Interviewer: The target is a sequence from AP-1 complex subunit gamma-1, isoform X1, of Zeugodacus cucurbitae: MDRNPQGPILTVLNKNDLLVQLVPVRRNDHLQIFMTTTNNSPTTLEEYICQAAVPRAFSLQMLSPSAMVLPPGGVITQELRVVSTSNAILRMRLRILYTVDGQLVVEQTEVTGFPDAALE

The starting nanobody, numbered sequentially rather than by an antibody scheme, is: QVQLVESGGGLVQPGGSLRLSCAASGSIFSVVLRGWYRQAPGKQRELVAHIFRSNTTSYADSVKGRFTISRDNAKNTVYLQMNSLKPEDTAVYYCNELSSNGLSINDWDFDQLQSWGQGTQVTVSS

Here is the predicted structure of the unmutated complex.
């Protein structure tokens, strides 16, 4: 159970010892989303990039990540902001890219369960 | 907005060589990844080679050892040196560019987060 009532922690990827979580926080004029990517593997991940897509009824802004290299036990943080002009339910696609020993890894996932962005 | 222009394609005999160039202009974002893809008639576009900002490279198995991707940052140009060409290398070759971490779109299609050139034809035939 999330002890912070601002929104649930959404686990959107837990694969190959890489954990990606989103914490949505409702603001007056947007949904603020705090993303963390945690490397629980013994290897360093490099060239990290996250891409996100939302339906056309939404506007998405992604701020810069805290880093692009993720050593073992490391965490990258990144903020997203979503604005809705409708009562549509938010869903989001994420694509995570990184390299391990020069080999590109691509993971893609779809995320639901965001708090209701009820009217503007 | 980035514009990518490929050149260097043509007709070559099996065993021959070609060097493709992809000049980029108008980029306002950090470049994360540049690469080459190819599409033969009736087939899906497939990866050929990538070069990352770090100069790390990656190749499709079918071209490893025969093709070399490189770049000249002063000219904002990426090259694909293609040696020992085979008929199965016949395709339209496209360069692409993926800009900066944290890219986002307001459309459900991730392909909009990449810039693509218009392609250059490579034909390997005796």
């Amino acid at each position: 159970m999330d002890r912070n009532p601002q929104g649930p922690i959404l686990t959107v990827l837990n694969k190959n010892d890489l954990l990606v979580q989103l914490v949505p926080v409702r603001r007056n004029d947007h949904l603020q989303i705090f993303m963390t990517t945690t490397n629980n593997s013994p290897t360093t991940l490099e060239e990290y990039i996250c891409q996100a897509a939302v339906p056309r009824a939404f506007s998405l802004q992604m701020l810069s990540p805290s880093a692009m290299v993720l050593p073992p036990g490391g965490v990258i943080t990144q903020e997203l902001r979503v604005v809705s002009t409708s009562n549509a339910i938010l869903r989001m696609r994420l694509r995570i890219l990184y390299t391990v020993d020069g080999q590109l890894v691509v993971e893609q996932t779809e995320v639901t369960g965001f708090p209701d962005a009820a009217l503007e | 907005q980035v514009q990518l222009v490929e050149s260097g394609g043509g007709l070559v005999q099996p065993g021959g060589s070609l060097r493709l160039s992809c000049a980029a202009s108008g980029s306002i974002f950090s470049v994360v990844l540049r690469g080459w893809y190819r599409q033969a008639p009736g087939k899906q576009r497939e990866l050929v080679a990538h070069i990352f900002r770090s100069n790390t490279t990656s190749y499709a198995d079918s071209v490893k050892g025969r093709f070399t991707i490189s770049r000249d940052n002063a000219k904002n140009t990426v090259y694909l040196q293609m040696n020992s060409l085979k008929p199965e290398d016949t395709a339209v070759y496209y360069c692409n560019e993926l800009s900066s971490n944290g890219l986002s779109i307001n459309d459900w299609d991730f392909d909009q987060l990449q810039s693509w050139g218009q392609g250059t034809q490579v034909t390997v035939s005796s």

Where does it sit?

Designer: Mostly on the target's strands. CDR3 covers the target's Q51–R56, S59–M62 and R91–R95, while CDR2 reaches its E47, T99 and L104. All structures and outcomes here are computed, with binding judged from predicted interfaces rather than measured.

Interviewer: What does the nanobody mutant S58->V + N106->S + F110->L do?

Designer: It outperforms the start in silico and becomes the parent, the design to beat. In CDR3, L110 keeps most of phenylalanine's contacts, S106 hydrogen-bonds to the target backbone at F58 and L60, and D111 gains a salt bridge to target R95. V58, in CDR2, only grazes the target. No single substitution can take the credit.

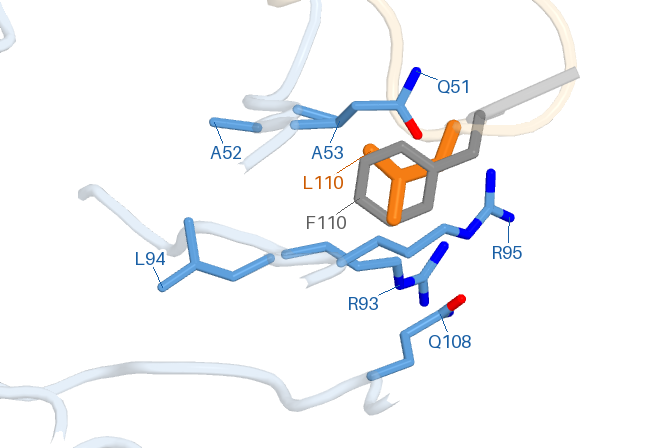
F110->L beside target Q51–A53, R93–R95 and Q108, with the old side chain gray, the new one orange and the target blue. Throughout, dashed lines are the polar contacts of just the one model drawn; the description keeps to bonds found in a majority of the models.

Interviewer: And I105->Y + Q114->M?

Designer: The predicted effect is negative. Binder I105 makes backbone hydrogen bonds with target A52 and V54, and tyrosine loses them, perhaps because its ring displaces the loop. M114 gives up only faint contacts.

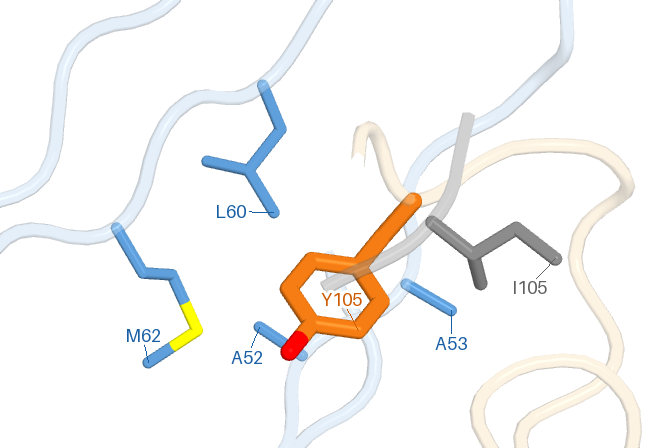
I105->Y with target A52, A53, L60 and M62.

Interviewer: What about L103->V + L110->M?

Designer: That underperforms the parent in silico. Binder V103 loses the backbone hydrogen bond to target A52, and M110 no longer rests against target Q108. Either loss could matter.

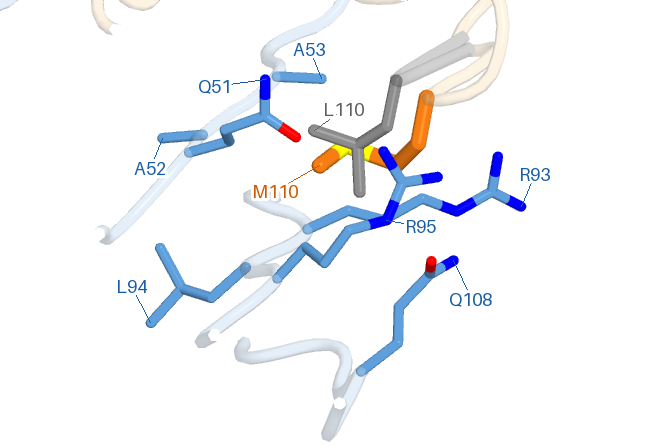
L110->M with target Q51–A53, R93–R95 and Q108.

Interviewer: How does V32->I + D107->N fare?

Designer: It comes out ahead in the prediction and is kept. In CDR1, I32 lies against target I49, as valine does. N107 surrenders the salt bridge to target R56 but keeps its backbone bond to target V54, which binder W108 now also bonds. That charge pair appears dispensable.

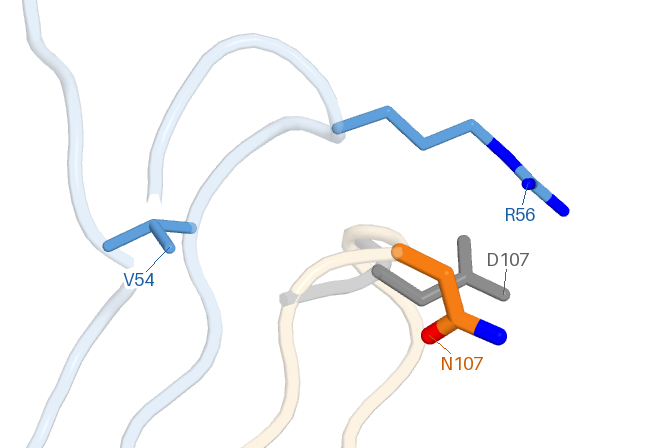
D107->N with target V54 and R56.

Interviewer: And V58->L + L113->F?

Designer: It is predicted to bind far worse. Binder L58 presses against target G102 and Q103, and F113, in CDR3, stays on target Q51. Elsewhere, CDR3 gains bonds to target Q51 and L60 but loses contacts with I49, A52 and M62. These exchanges don't clearly explain so large a drop.

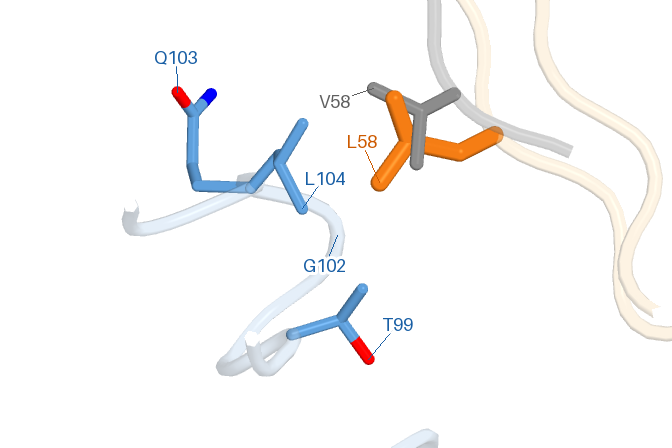
V58->L with target T99 and G102–L104.

Interviewer: What happens with S106->G + L113->E?

Designer: It falls far behind in the prediction, with no reliable placement on the target. Glycine removes the hydroxyl that bonds to target F58's backbone and may loosen the loop, while glutamate puts a charge where leucine meets target Q51. Both explanations are inferences.

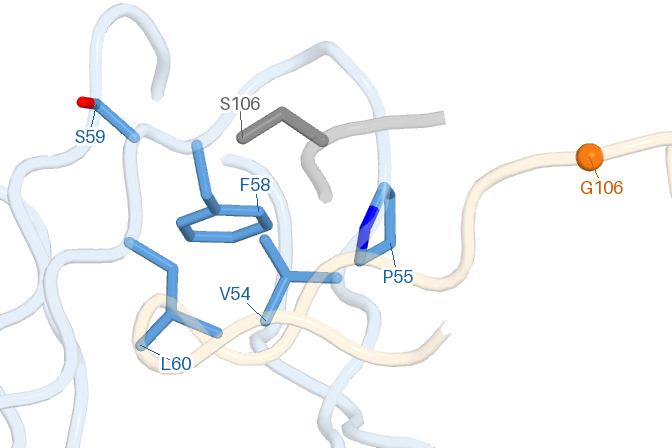
S106->G, laid onto the parent's pose, with target V54, P55 and F58–L60.

Interviewer: How about L33->S + L113->Y?

Designer: The predicted effect is positive, making this the parent. Binder Y113 covers target Q51 and A52 and hydrogen-bonds to A52's backbone, while binder L103 loses its bond there. Phenylalanine lacks that hydroxyl, which may matter, though its mutant has a different partner substitution. S33, in CDR1, drops a marginal contact with target I49.

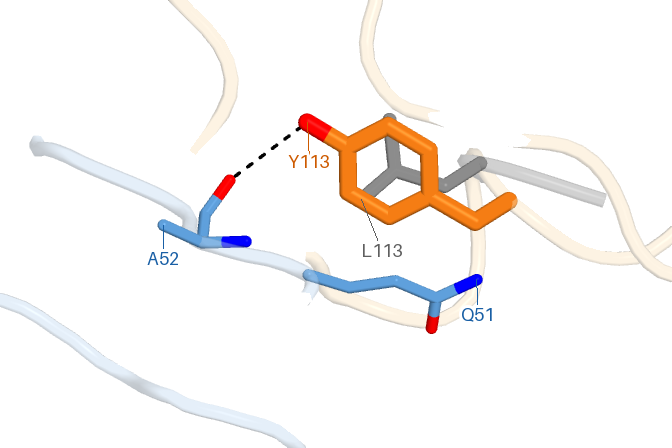
L113->Y with target Q51 and A52.

Interviewer: And L110->Y + D111->Y?

Designer: It underperforms badly in silico, yielding no trustworthy complex. Binder D111's salt bridge to target R95 cannot form with tyrosine, and adjacent bulky rings may be hard to accommodate.

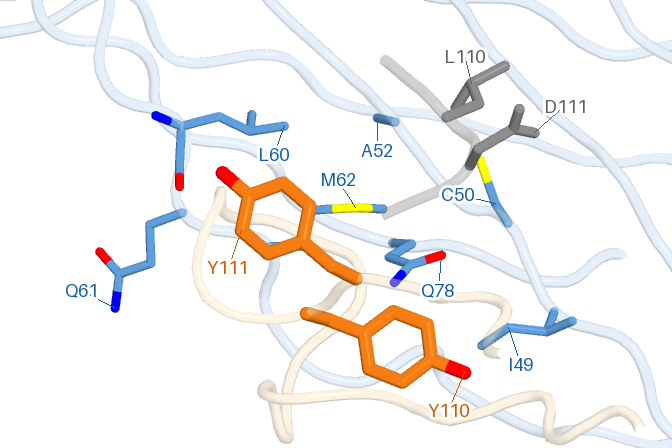
L110->Y + D111->Y, laid onto the parent's pose, with target I49, C50, A52, L60–M62 and Q78.

Interviewer: What does G102->Y + I105->T do?

Designer: This mutant is predicted to bind better and replaces the parent. Binder G102 only brushes target M62, whereas tyrosine lies against target L63 and S64, plausibly adding buried surface. Binder position 105 by now pairs its backbone with target L60, and threonine, beta-branched like isoleucine, preserves that.

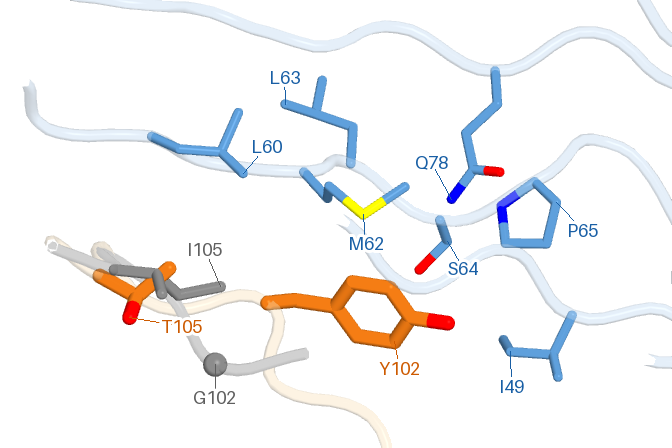
G102->Y + I105->T with target I49, L60, M62–P65 and Q78.

Interviewer: And L98->I + S99->Y + S104->R, all in CDR3?

Designer: It comes out ahead in the prediction and carries forward. I98 and Y99 retain their predecessors' contacts with target L97 and Q51. Binder S104 hardly engages, but the longer arginine hydrogen-bonds to target S59 and lies along Q61. That is the most visible gain, though it isn't tested alone.

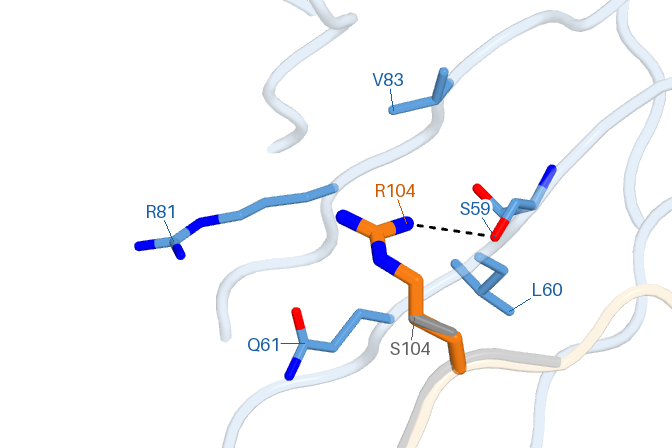
S104->R with target S59–Q61, R81 and V83.

Interviewer: What about S54->T + I98->L + D109->P?

Designer: The predicted effect is strongly negative. In CDR2, T54 keeps the hydrogen bond to target E47, but binder L98 eases off target L97, and binder Y102 loses target Q61–L63. Position 109 scarcely meets the target either way, so proline may act by distorting CDR3.

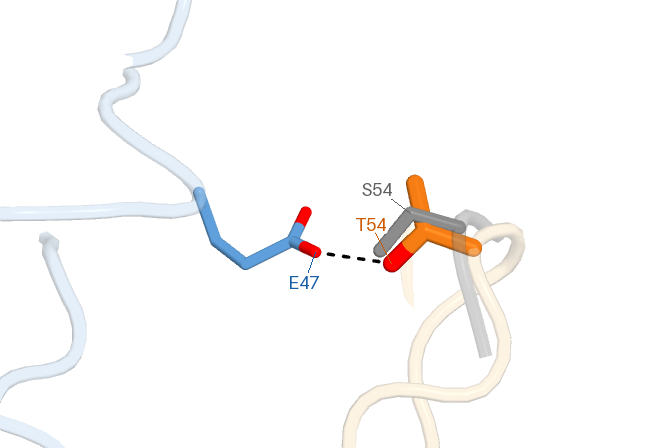
S54->T with target E47.

Interviewer: And F52->H + N107->P?

Designer: It is predicted to bind far worse, and its placement is uncertain. Histidine is more polar than the CDR2 phenylalanine resting on target E47 and T99. Proline has no backbone NH and restricts the chain, which could disrupt the pairing with target V54.

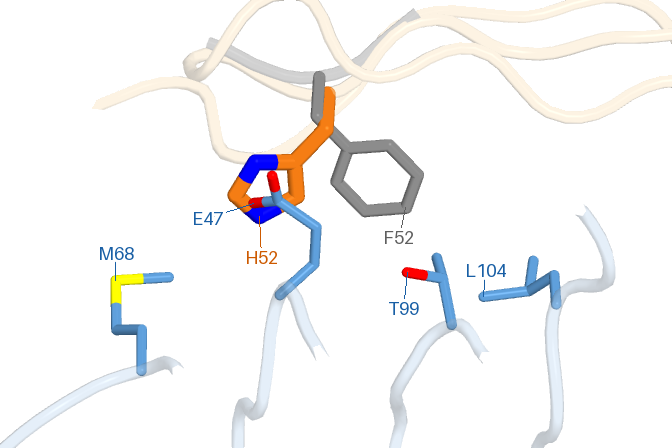
F52->H, laid onto the parent's pose, with target E47, M68, T99 and L104.

Interviewer: How does W108->L + L110->Y + Q114->E do?

Designer: It lands far behind the parent in the prediction. Binder W108 spans target A53–P55, R91–R93 and E110, and leucine keeps almost none of that. Y110 bonds to the target backbone at R93 and L94, and E114 forms a salt bridge with target R95, but these apparently cannot compensate.

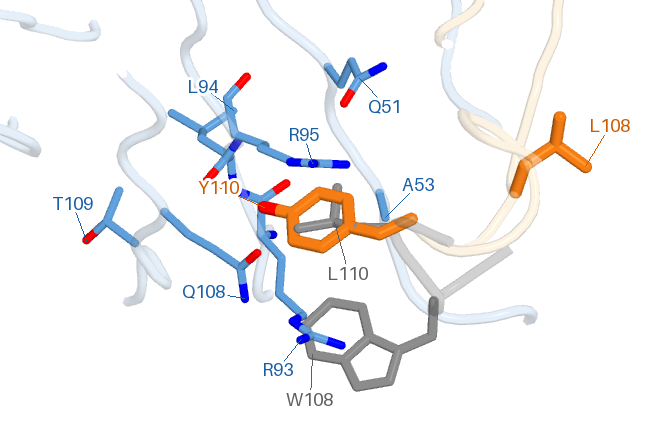
W108->L + L110->Y with target Q51, A53, R93–R95, Q108 and T109.

Interviewer: And N101->I + T105->V + S106->L?

Designer: In silico, it underperforms. Binder V105 loses the backbone pairing with target L60, and L106 has no hydroxyl for target F58's backbone. I101 stays peripheral. Isoleucine sustains that pairing without a hydroxyl, so valine's lack of one is an unlikely sole cause.

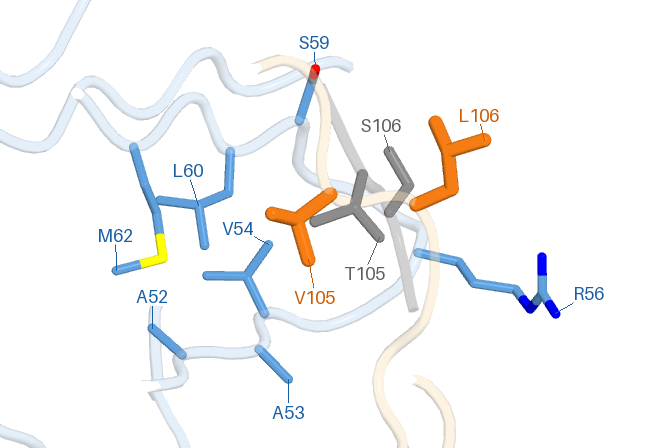
T105->V + S106->L with target A52–V54, R56, S59, L60 and M62.

Interviewer: What about S54->K + S106->D?

Designer: It is predicted to bind worse. Binder K54 loses serine's hydrogen bond to target E47 and forms no salt bridge, despite the opposite charges. D106 trades the bond to target F58 for a salt bridge with R56, and binder Y102 again loses target Q61–L63.

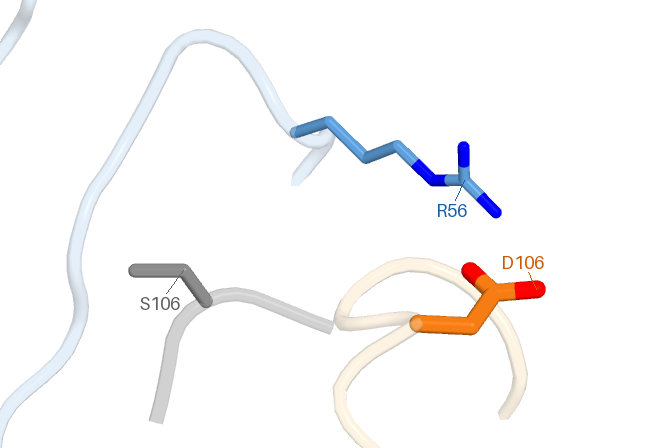
S106->D, with the parent laid onto the new pose, beside target R56.

Interviewer: Which design is best overall?

Designer: The L98->I + S99->Y + S104->R mutant, with all its inherited substitutions. Its modelled interface is confident, and it far outperforms the start in silico: QVQLVESGGGLVQPGGSLRLSCAASGSIFSVISRGWYRQAPGKQRELVAHIFRSNTTVYADSVKGRFTISRDNAKNTVYLQMNSLKPEDTAVYYCNEIYSNYLRTSNWDLDQYQSWGQGTQVTVSS

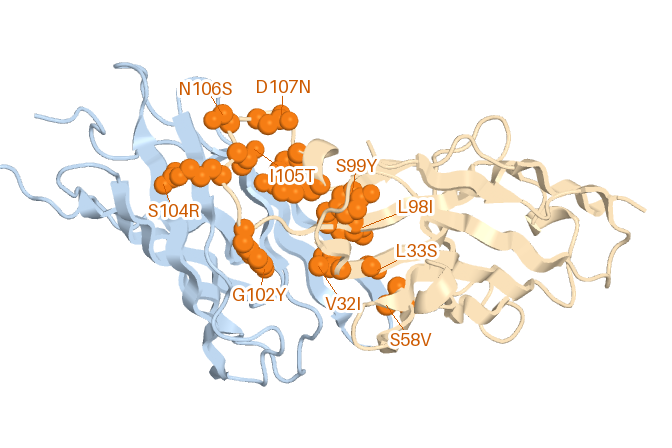
The final complex, with the target pale blue, the binder pale orange and side chains that differ from the start as orange spheres.

Interviewer: What does this target want from a binder?

Designer: The predictions favor a CDR3 that hydrogen-bonds to the target's exposed backbone, through binder T105, a small polar S106, N107 and the hydroxyl of Y113. They favor a broad aromatic at binder 108, leucine at 110 and an acid at 111 facing target R95. Binder Y102 and R104 extend coverage along target S59–P65, while F52 and S54 hold the patch around target E47.

Because substitutions come in groups, individual preferences remain tentative. Still, the predictions argue against prolines at binder 107 or 109, a large ring at 105, shrinking W108, and giving up backbone bonds and packing for new salt bridges.